# A minibinder on the acidic face of a lipocalin-like protein

A surface crowded with aspartate and glutamate poses a particular chemical problem. Carboxylates offer many partners for salt bridges, but they are well hydrated, and each new pairing must repay the cost of displacing water. The site considered here, on a lipocalin-like domain-containing protein from Cyclobacteriaceae, spread such groups across strands and loops, among a few nonpolar and basic side chains.

Target sequence: MKRPTLIYLLGMFLSSCALLEDNNSQVSTEVRNSSELTEILTSATGLSIITFIEDGRDKTSQFSGYIFSFNTDGSVRASLNGIDISGTYRVFRDDGRLELEMDFPLNSPLYELDDDWYFESKTSDTLSFEDSGDRLVFQF

Starting binder, 67 residues: NLRFRLKFVNRQLRLLYRAYPRDREVRYYYYEIKRFKRFYKRTRRYSFYELRRLRRAVDYLKRRLGQ

The predicted pose of the binder on its target:
């Protein structure tokens, strides 16, 4: 009987899909507008960068140890070893997309964050952005 | 290098757009640099002429707007 292979493949796919589905236990929550995204950023006690990919290169380690604080006055502060680097940010919707614009000094180690970052998703412990294939993920 | 020049032009147009969001030319070039950046990041190709044009547009806009 030539049907055992089909049953095996279906079972294998279901097992793989179940593992992938379970690995997505951090369910995305809806972020509807700029006010909600701003509240998420400003309510965090500190954010770490856990993913930074630029031009296809993983540069996450360049941001190791920085803690980011977003303030209601439009300032953002990155702290490492008691040294602060200050920037500014805006959150807005443009043509149907939520954006985080960040300005950091271009002569600082954070200059690669100075860009327009399009909101992608939020989970219980992450906040994800993309920019034409570049990726930026904060962790709460 | 190209990355730094691109960020400089993008930052200048972002600041101009923030200050003058209803100016037609500011809006035009603000979206032009976004389109340029998107094309470059997706293809790894770009026009030096176009980047120079956008850089010159920043200088023009700053003069016109008293910046």

All structures and binding outcomes below were computed, and none was measured. In each round, a script edited the best design so far, called the parent, and the variant was compared with it.

## Helix 1 and the target's strands

Round 1 made the edit R18E. Binder Arg18 had formed salt bridges with target Glu101 and Asp103 while lying against the like-charged Arg90. The variant's predicted affinity sank below the parent's, and the edit was dropped. No reliable pose emerged, but a glutamate here would plausibly be repelled by the acids that the arginine had paired with.

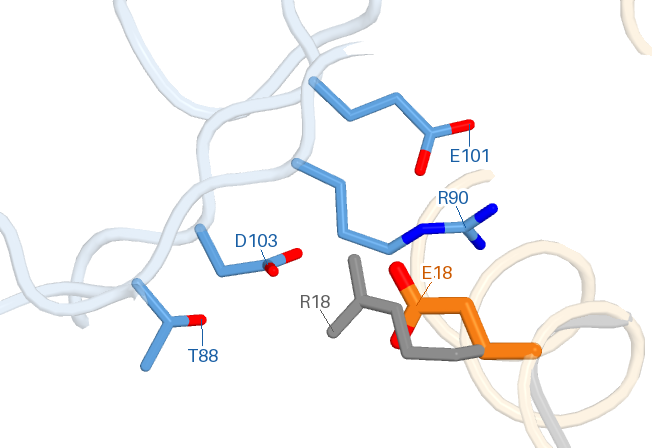
R18E laid onto the parent's pose near target Thr88, Arg90, Glu101 and Asp103, with the old side chain gray, the new one orange and target residues blue. Dashes in these pictures mark polar contacts in a single prediction; the description keeps to bonds found in a majority of the models.

Round 2 combined R18E with N10R, replacing a binder asparagine that had hydrogen-bonded to target Asp115 and Asp116. The resulting binder was predicted to grip about as firmly as the parent, which was retained. In a shifted pose, Arg10 formed salt bridges with those aspartates and Glu18 paired with target Arg90. Comparison with round 1 suggested that N10R offset the cost of R18E.

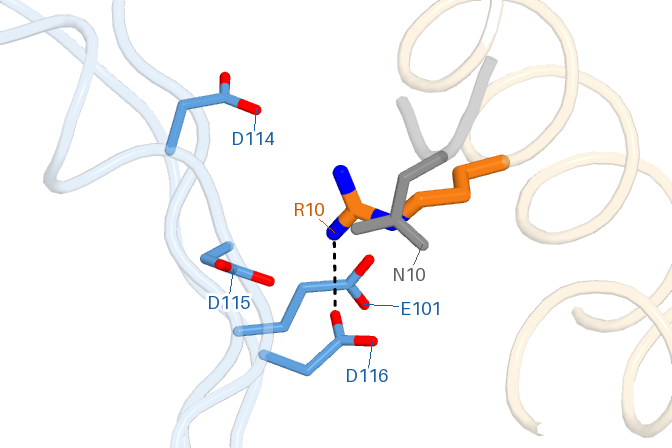
N10R with target Glu101, Asp114, Asp115 and Asp116.

## Both helices across the acidic centre

Round 3 introduced K37Y in helix 2, where binder Lys37 had bridged to target Asp115, Asp116 and Asp131. The modelled sequence bound with essentially unchanged tightness and was not kept. Tyr37 only grazed Asp115, but binder Arg38 gained a hydrogen bond to target Tyr118, and Phe4 reached target Tyr111. These contacts may have compensated for the lost salt bridges.

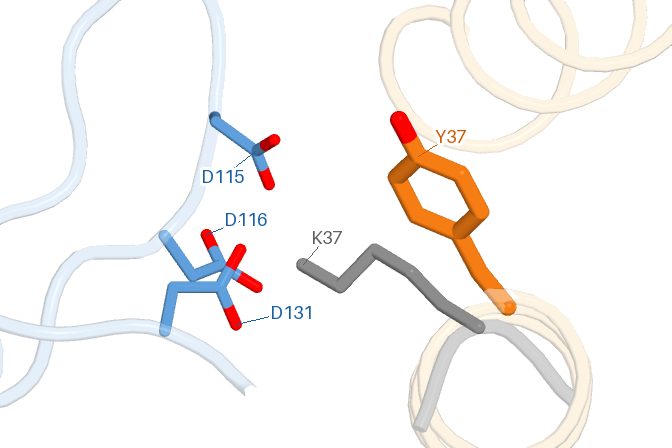
K37Y with target Asp115, Asp116 and Asp131.

Round 4 paired R11D with Y40R. Binder Arg11 had bridged to target Asp114, hydrogen-bonded to the Phe104 backbone and rested on Leu106, whereas Tyr40 had scarcely reached target Asp55. Predicted affinity fell below that of the parent, which stood. The variant could not be placed with confidence. An aspartate facing Asp114 was the likelier cause, although the edits were not separated.

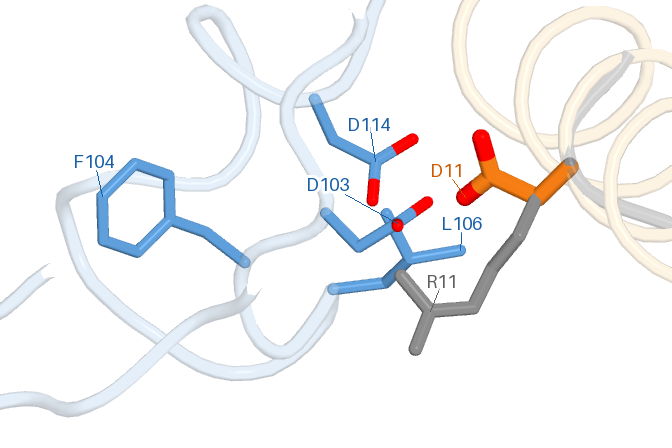
R11D laid onto the parent's pose, with target Asp103, Phe104, Leu106 and Asp114.

Round 5 joined F4L and R14E. Binder Phe4 had lain against target Leu106, and Arg14 had bridged to target Asp103, Asp114 and Asp116 while contacting Glu101 and Asp115. The pair yielded a binder expected to grip less firmly, and it was discarded. No dependable pose was obtained. Charge reversal within so acidic a cluster probably outweighed the conservative change at position 4, though either could have contributed.

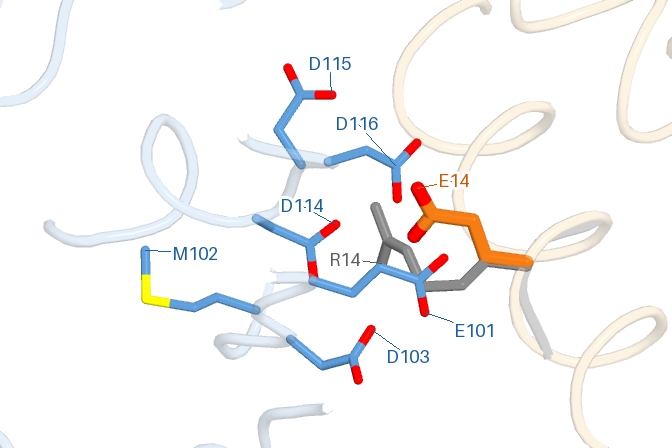
R14E laid onto the parent's pose, with target Glu101, Met102, Asp103, Asp114, Asp115 and Asp116.

Round 6 tested K7I. Binder Lys7 had packed against target Tyr111 and Glu112, hydrogen-bonded to the backbone of Glu112 and Asp114, and paired with Asp115. The sequence was predicted to bind more loosely and was set aside. Its pose was uncertain. Isoleucine can supply nonpolar contact, but the site probably also called for lysine's reach and its charged, hydrogen-bonding tip.

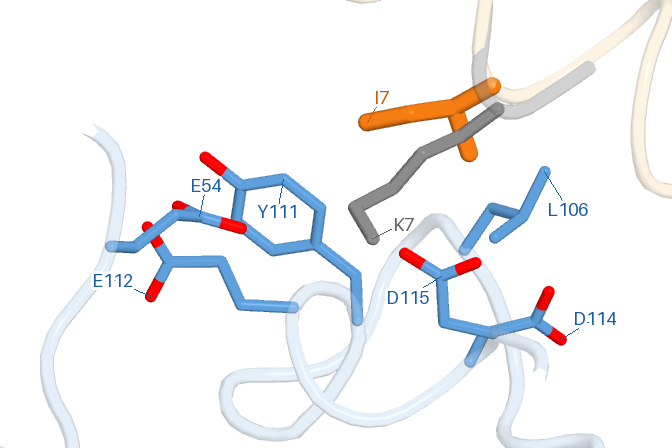
K7I laid onto the parent's pose, with target Glu54, Leu106, Tyr111, Glu112, Asp114 and Asp115.

Round 7 made R18K, again replacing the binder arginine that bridged to target Glu101 and Asp103. The variant's computed affinity stayed about level, and the parent remained. Lys18 merely brushed target Thr88 and Asp103. The salt bridges therefore appeared dispensable while the charge stayed positive, suggesting that the cost of R18E lay more in its negative charge.

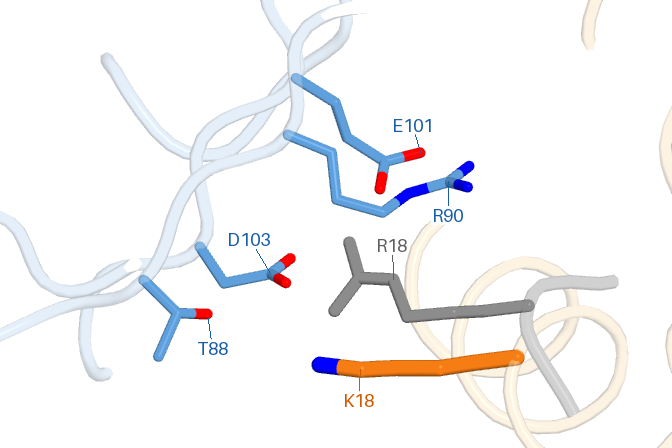
R18K with target Thr88, Arg90, Glu101 and Asp103.

## The end of helix 2 and the adjoining loop

Round 8 introduced R44K in the binder's loop. Arg44 had leaned on target Asp55 and hydrogen-bonded to its backbone. The edit gave a binder with a firmer predicted grip, and this became the parent. Lys44 formed a salt bridge with Asp55; elsewhere, binder Arg38 gained a hydrogen bond to target Tyr118 and Asn10 lost one to Asp115. These small changes did not establish a cause.

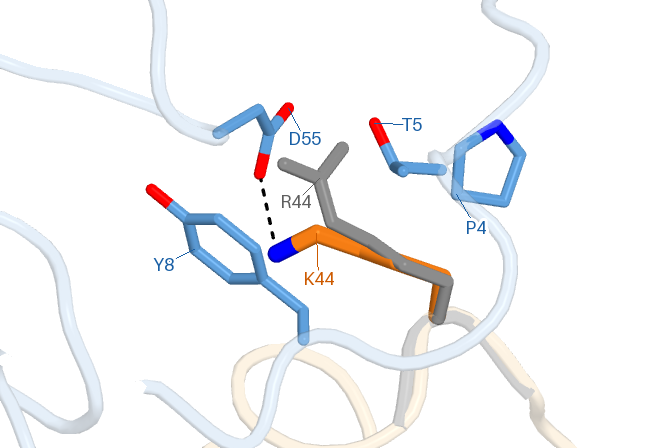
R44K, with the old binder laid onto the new pose, and target Pro4, Thr5, Tyr8 and Asp55.

Round 9 tested K41E. Binder Lys41 had bridged to target Asp115, Asp131 and Asp134 and had touched Ser132. In the prediction, the sequence bound more loosely, so Lys41 was kept. Glu41 still touched Ser132 but sat close to target Asp55 and Asp134, and binder Lys37 lost its bridge to Asp116. Repulsion had probably replaced attraction.

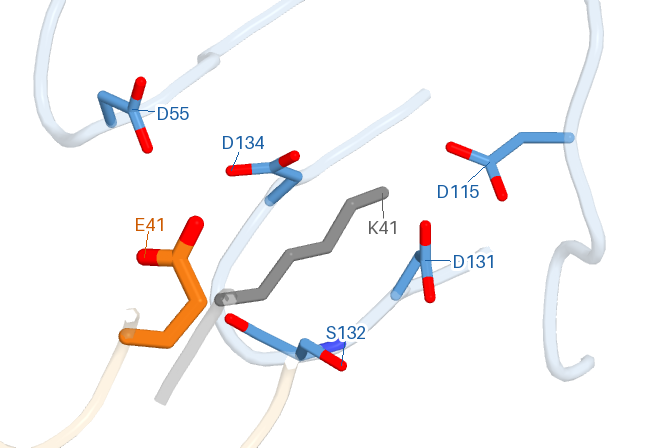
K41E with target Asp55, Asp115, Asp131, Ser132 and Asp134.

Round 10 made K44S, replacing the binder lysine paired with target Asp55. Expected affinity remained near that of the parent, which kept Lys44. Ser44 made no persistent contact with the target. The salt bridge was thus an unlikely explanation for the gain in round 8, which may have owed more to removing arginine.

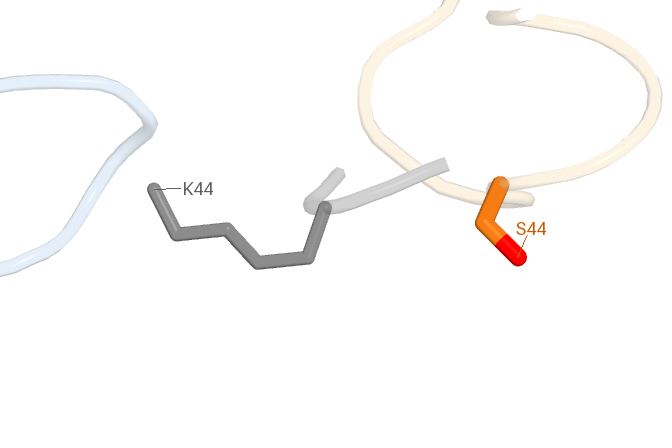
K44S, with the old binder laid onto the new pose and no target residue near enough to be drawn.

## Helix 1 between the target's Arg90 and Tyr111

Round 11 combined R11Y with R18E. Binder Arg11 had engaged target Phe104, Leu106 and Asp114, and Arg18 had paired with Glu101 and Asp103. The edits produced a binder predicted to grip far less firmly, and both were dropped. No trustworthy pose was found. Glu18 was already suspect, so the tyrosine's own effect could not be judged.

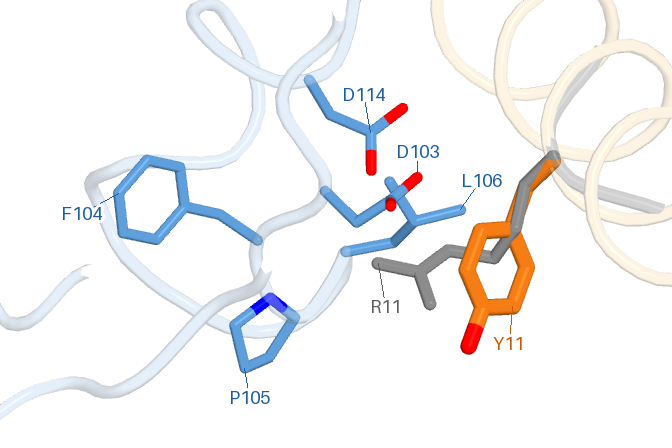
R11Y laid onto the parent's pose, with target Asp103, Phe104, Pro105, Leu106 and Asp114.

Round 12 introduced Y17H, where binder Tyr17 had made only glancing contact with target Arg90. The modelled sequence bound more tightly and became the parent, carrying Lys44 with it. His17 hydrogen-bonded to Arg90. A neutral imidazole can accept a hydrogen bond from arginine, and the smaller ring may have been better placed to do so.

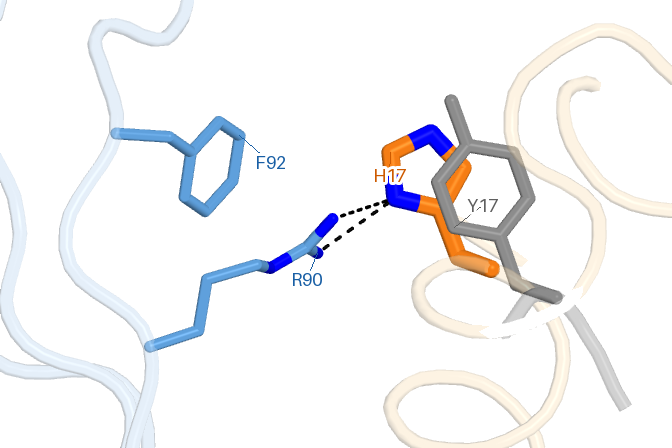
Y17H with target Arg90 and Phe92.

Round 13 applied R18E alone to this parent, whose Arg18 hydrogen-bonded to target Thr88 as well as bridging to Glu101 and Asp103. Predicted affinity dropped far below the parent's, and Arg18 stayed. Glu18 did pair with target Arg90, but that apparently could not repay placing a negative charge near the acids. This edit alone might therefore have explained round 11.

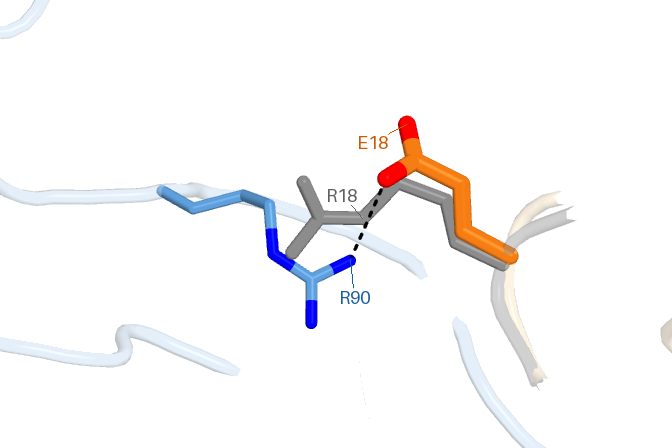
R18E, with the old binder laid onto the new pose, and target Arg90.

Round 14 paired R3K with R11H. Binder Arg3 had bridged to target Glu54 and Asp55. Arg11 had packed against target Asp103, Leu106 and Asp114, bridging to Asp114 and hydrogen-bonding to the Phe104 backbone. The new binder was expected to grip more firmly, and both edits were carried forward. Lys3 bridged to Glu54 and Glu112 and lay against Tyr111, despite approaching target Lys59. His11 preserved the packing and hydrogen-bonded to Asp114. Either edit, or both, could have supplied the gain.

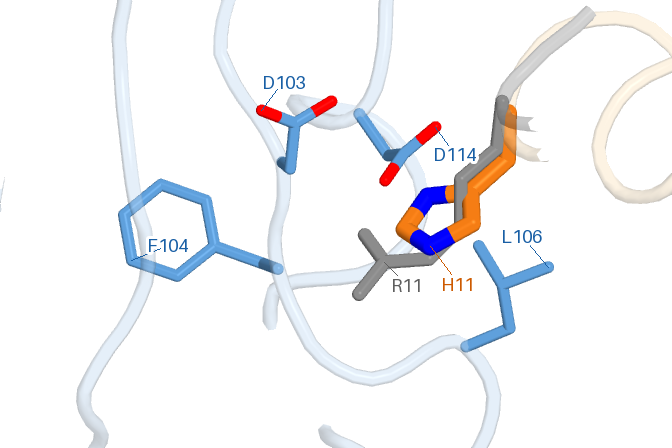
R11H with target Asp103, Phe104, Leu106 and Asp114.

## The helical faces over the strands and Leu106

Round 15 combined Y30K and K34N in helix 2. Binder Tyr30 had hydrogen-bonded to target Glu101, while Lys34 had bridged to Asp94 and Glu99, touched Asp116 and hydrogen-bonded to Tyr118. The sequence was computed to bind far more loosely and was discarded. Lys30 paired with Asp116, Asn34 hardly reached it, and binder Tyr31 lost contact with Asp94. Moving the charge probably left this side of the site poorly engaged, though neither edit was isolated.

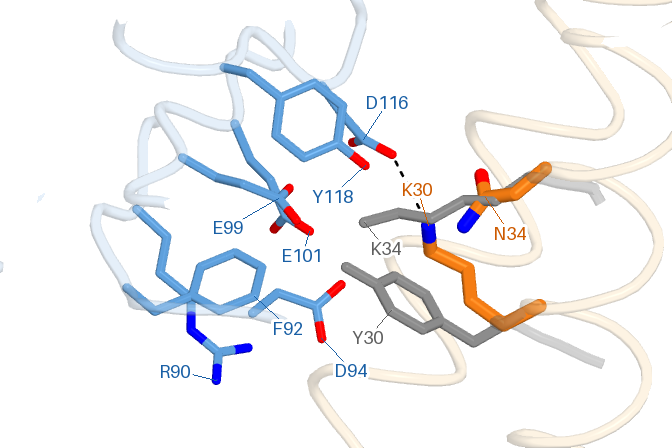
Y30K and K34N with target Arg90, Phe92, Asp94, Glu99, Glu101, Asp116 and Tyr118.

Round 16 joined F8N and H17G. Binder Phe8 had rested on target Leu106, and His17 had hydrogen-bonded to target Arg90. The variant's predicted affinity fell below that of the parent, which was retained. Asn8 only skimmed Leu106, and Gly17 made no lasting contact. Lost nonpolar packing, the missing hydrogen bond and glycine's tendency to weaken helices could each have contributed.

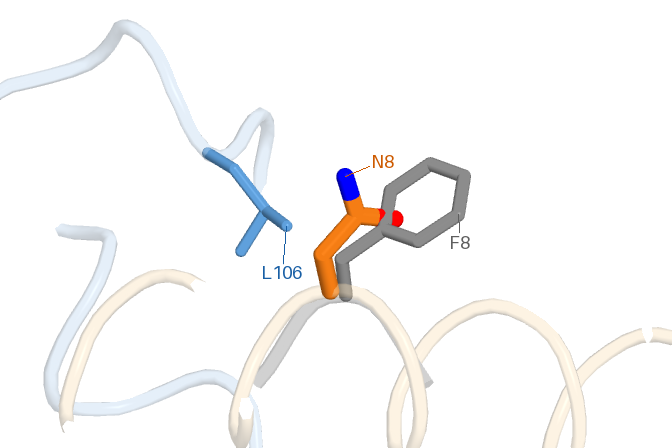
F8N with target Leu106.

Round 17 paired K7Q with R14Q. Binder Lys7 had contacted target Leu106, Tyr111, Glu112, Asp114 and Asp115. Arg14 had bridged to target Asp103, Asp114 and Asp116 and hydrogen-bonded to the Met102 backbone. The edits yielded a weaker modelled grip and were not adopted. In a different pose, Gln7 had no stable partner, while Gln14 hydrogen-bonded to Glu101 and Asp103. Neutral amides apparently could not replace both charges, consistent with rounds 5 and 6.

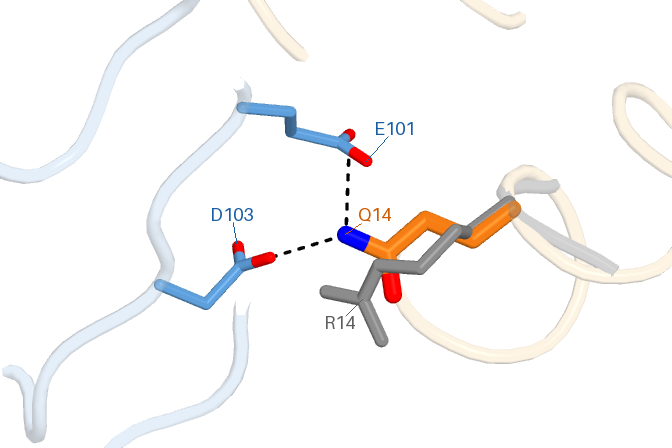
R14Q, with the old binder laid onto the new pose, and target Glu101 and Asp103.

## The complete interface

The best design came from round 14 and carried R3K, R11H, Y17H and R44K. It was predicted to bind far better than the starting design, with a confidently modelled interface.

Final binder: NLKFRLKFVNHQLRLLHRAYPRDREVRYYYYEIKRFKRFYKRTKRYSFYELRRLRRAVDYLKRRLGQ

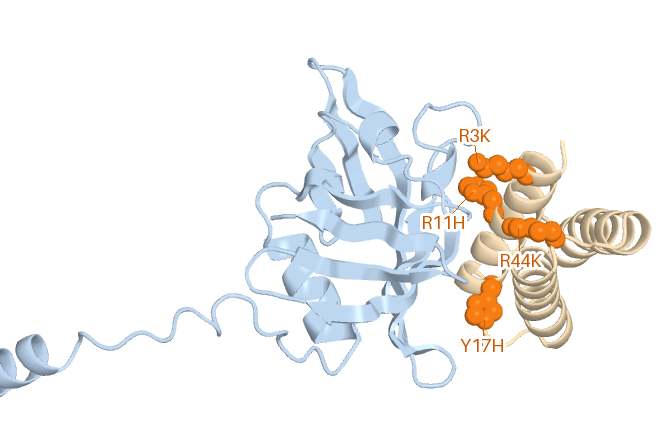
The final complex, with the target pale blue, the binder pale orange and side chains that differ from the start shown as orange spheres.

The predictions favored long, positive side chains facing the target's acids: binder Lys7 at Asp115 and the nearby backbone, Arg14 among Asp103, Asp114 and Asp116, arginine or lysine at position 18, and Lys41 near Asp134. Tyr30 and Lys34 together served the patch around target Asp94, Glu99 and Glu101. The evidence for positions 14, 30 and 34 came only from paired edits.

Positive charge was not required everywhere. Histidine was favored at binder position 17, opposite target Arg90, and His11 suited Asp114 when accompanied by Lys3. Phe4 and Phe8 supplied nonpolar contact with target Tyr111 and Leu106, while positions 37 and 44 tolerated losing their salt bridges.

The predictions chiefly disfavored acidic residues at binder positions 18 and 41, and probably at 11 and 14, along with uncharged replacements for Lys7. Pairing with target Arg90 did not by itself justify a negative charge on a face so rich in carboxylates.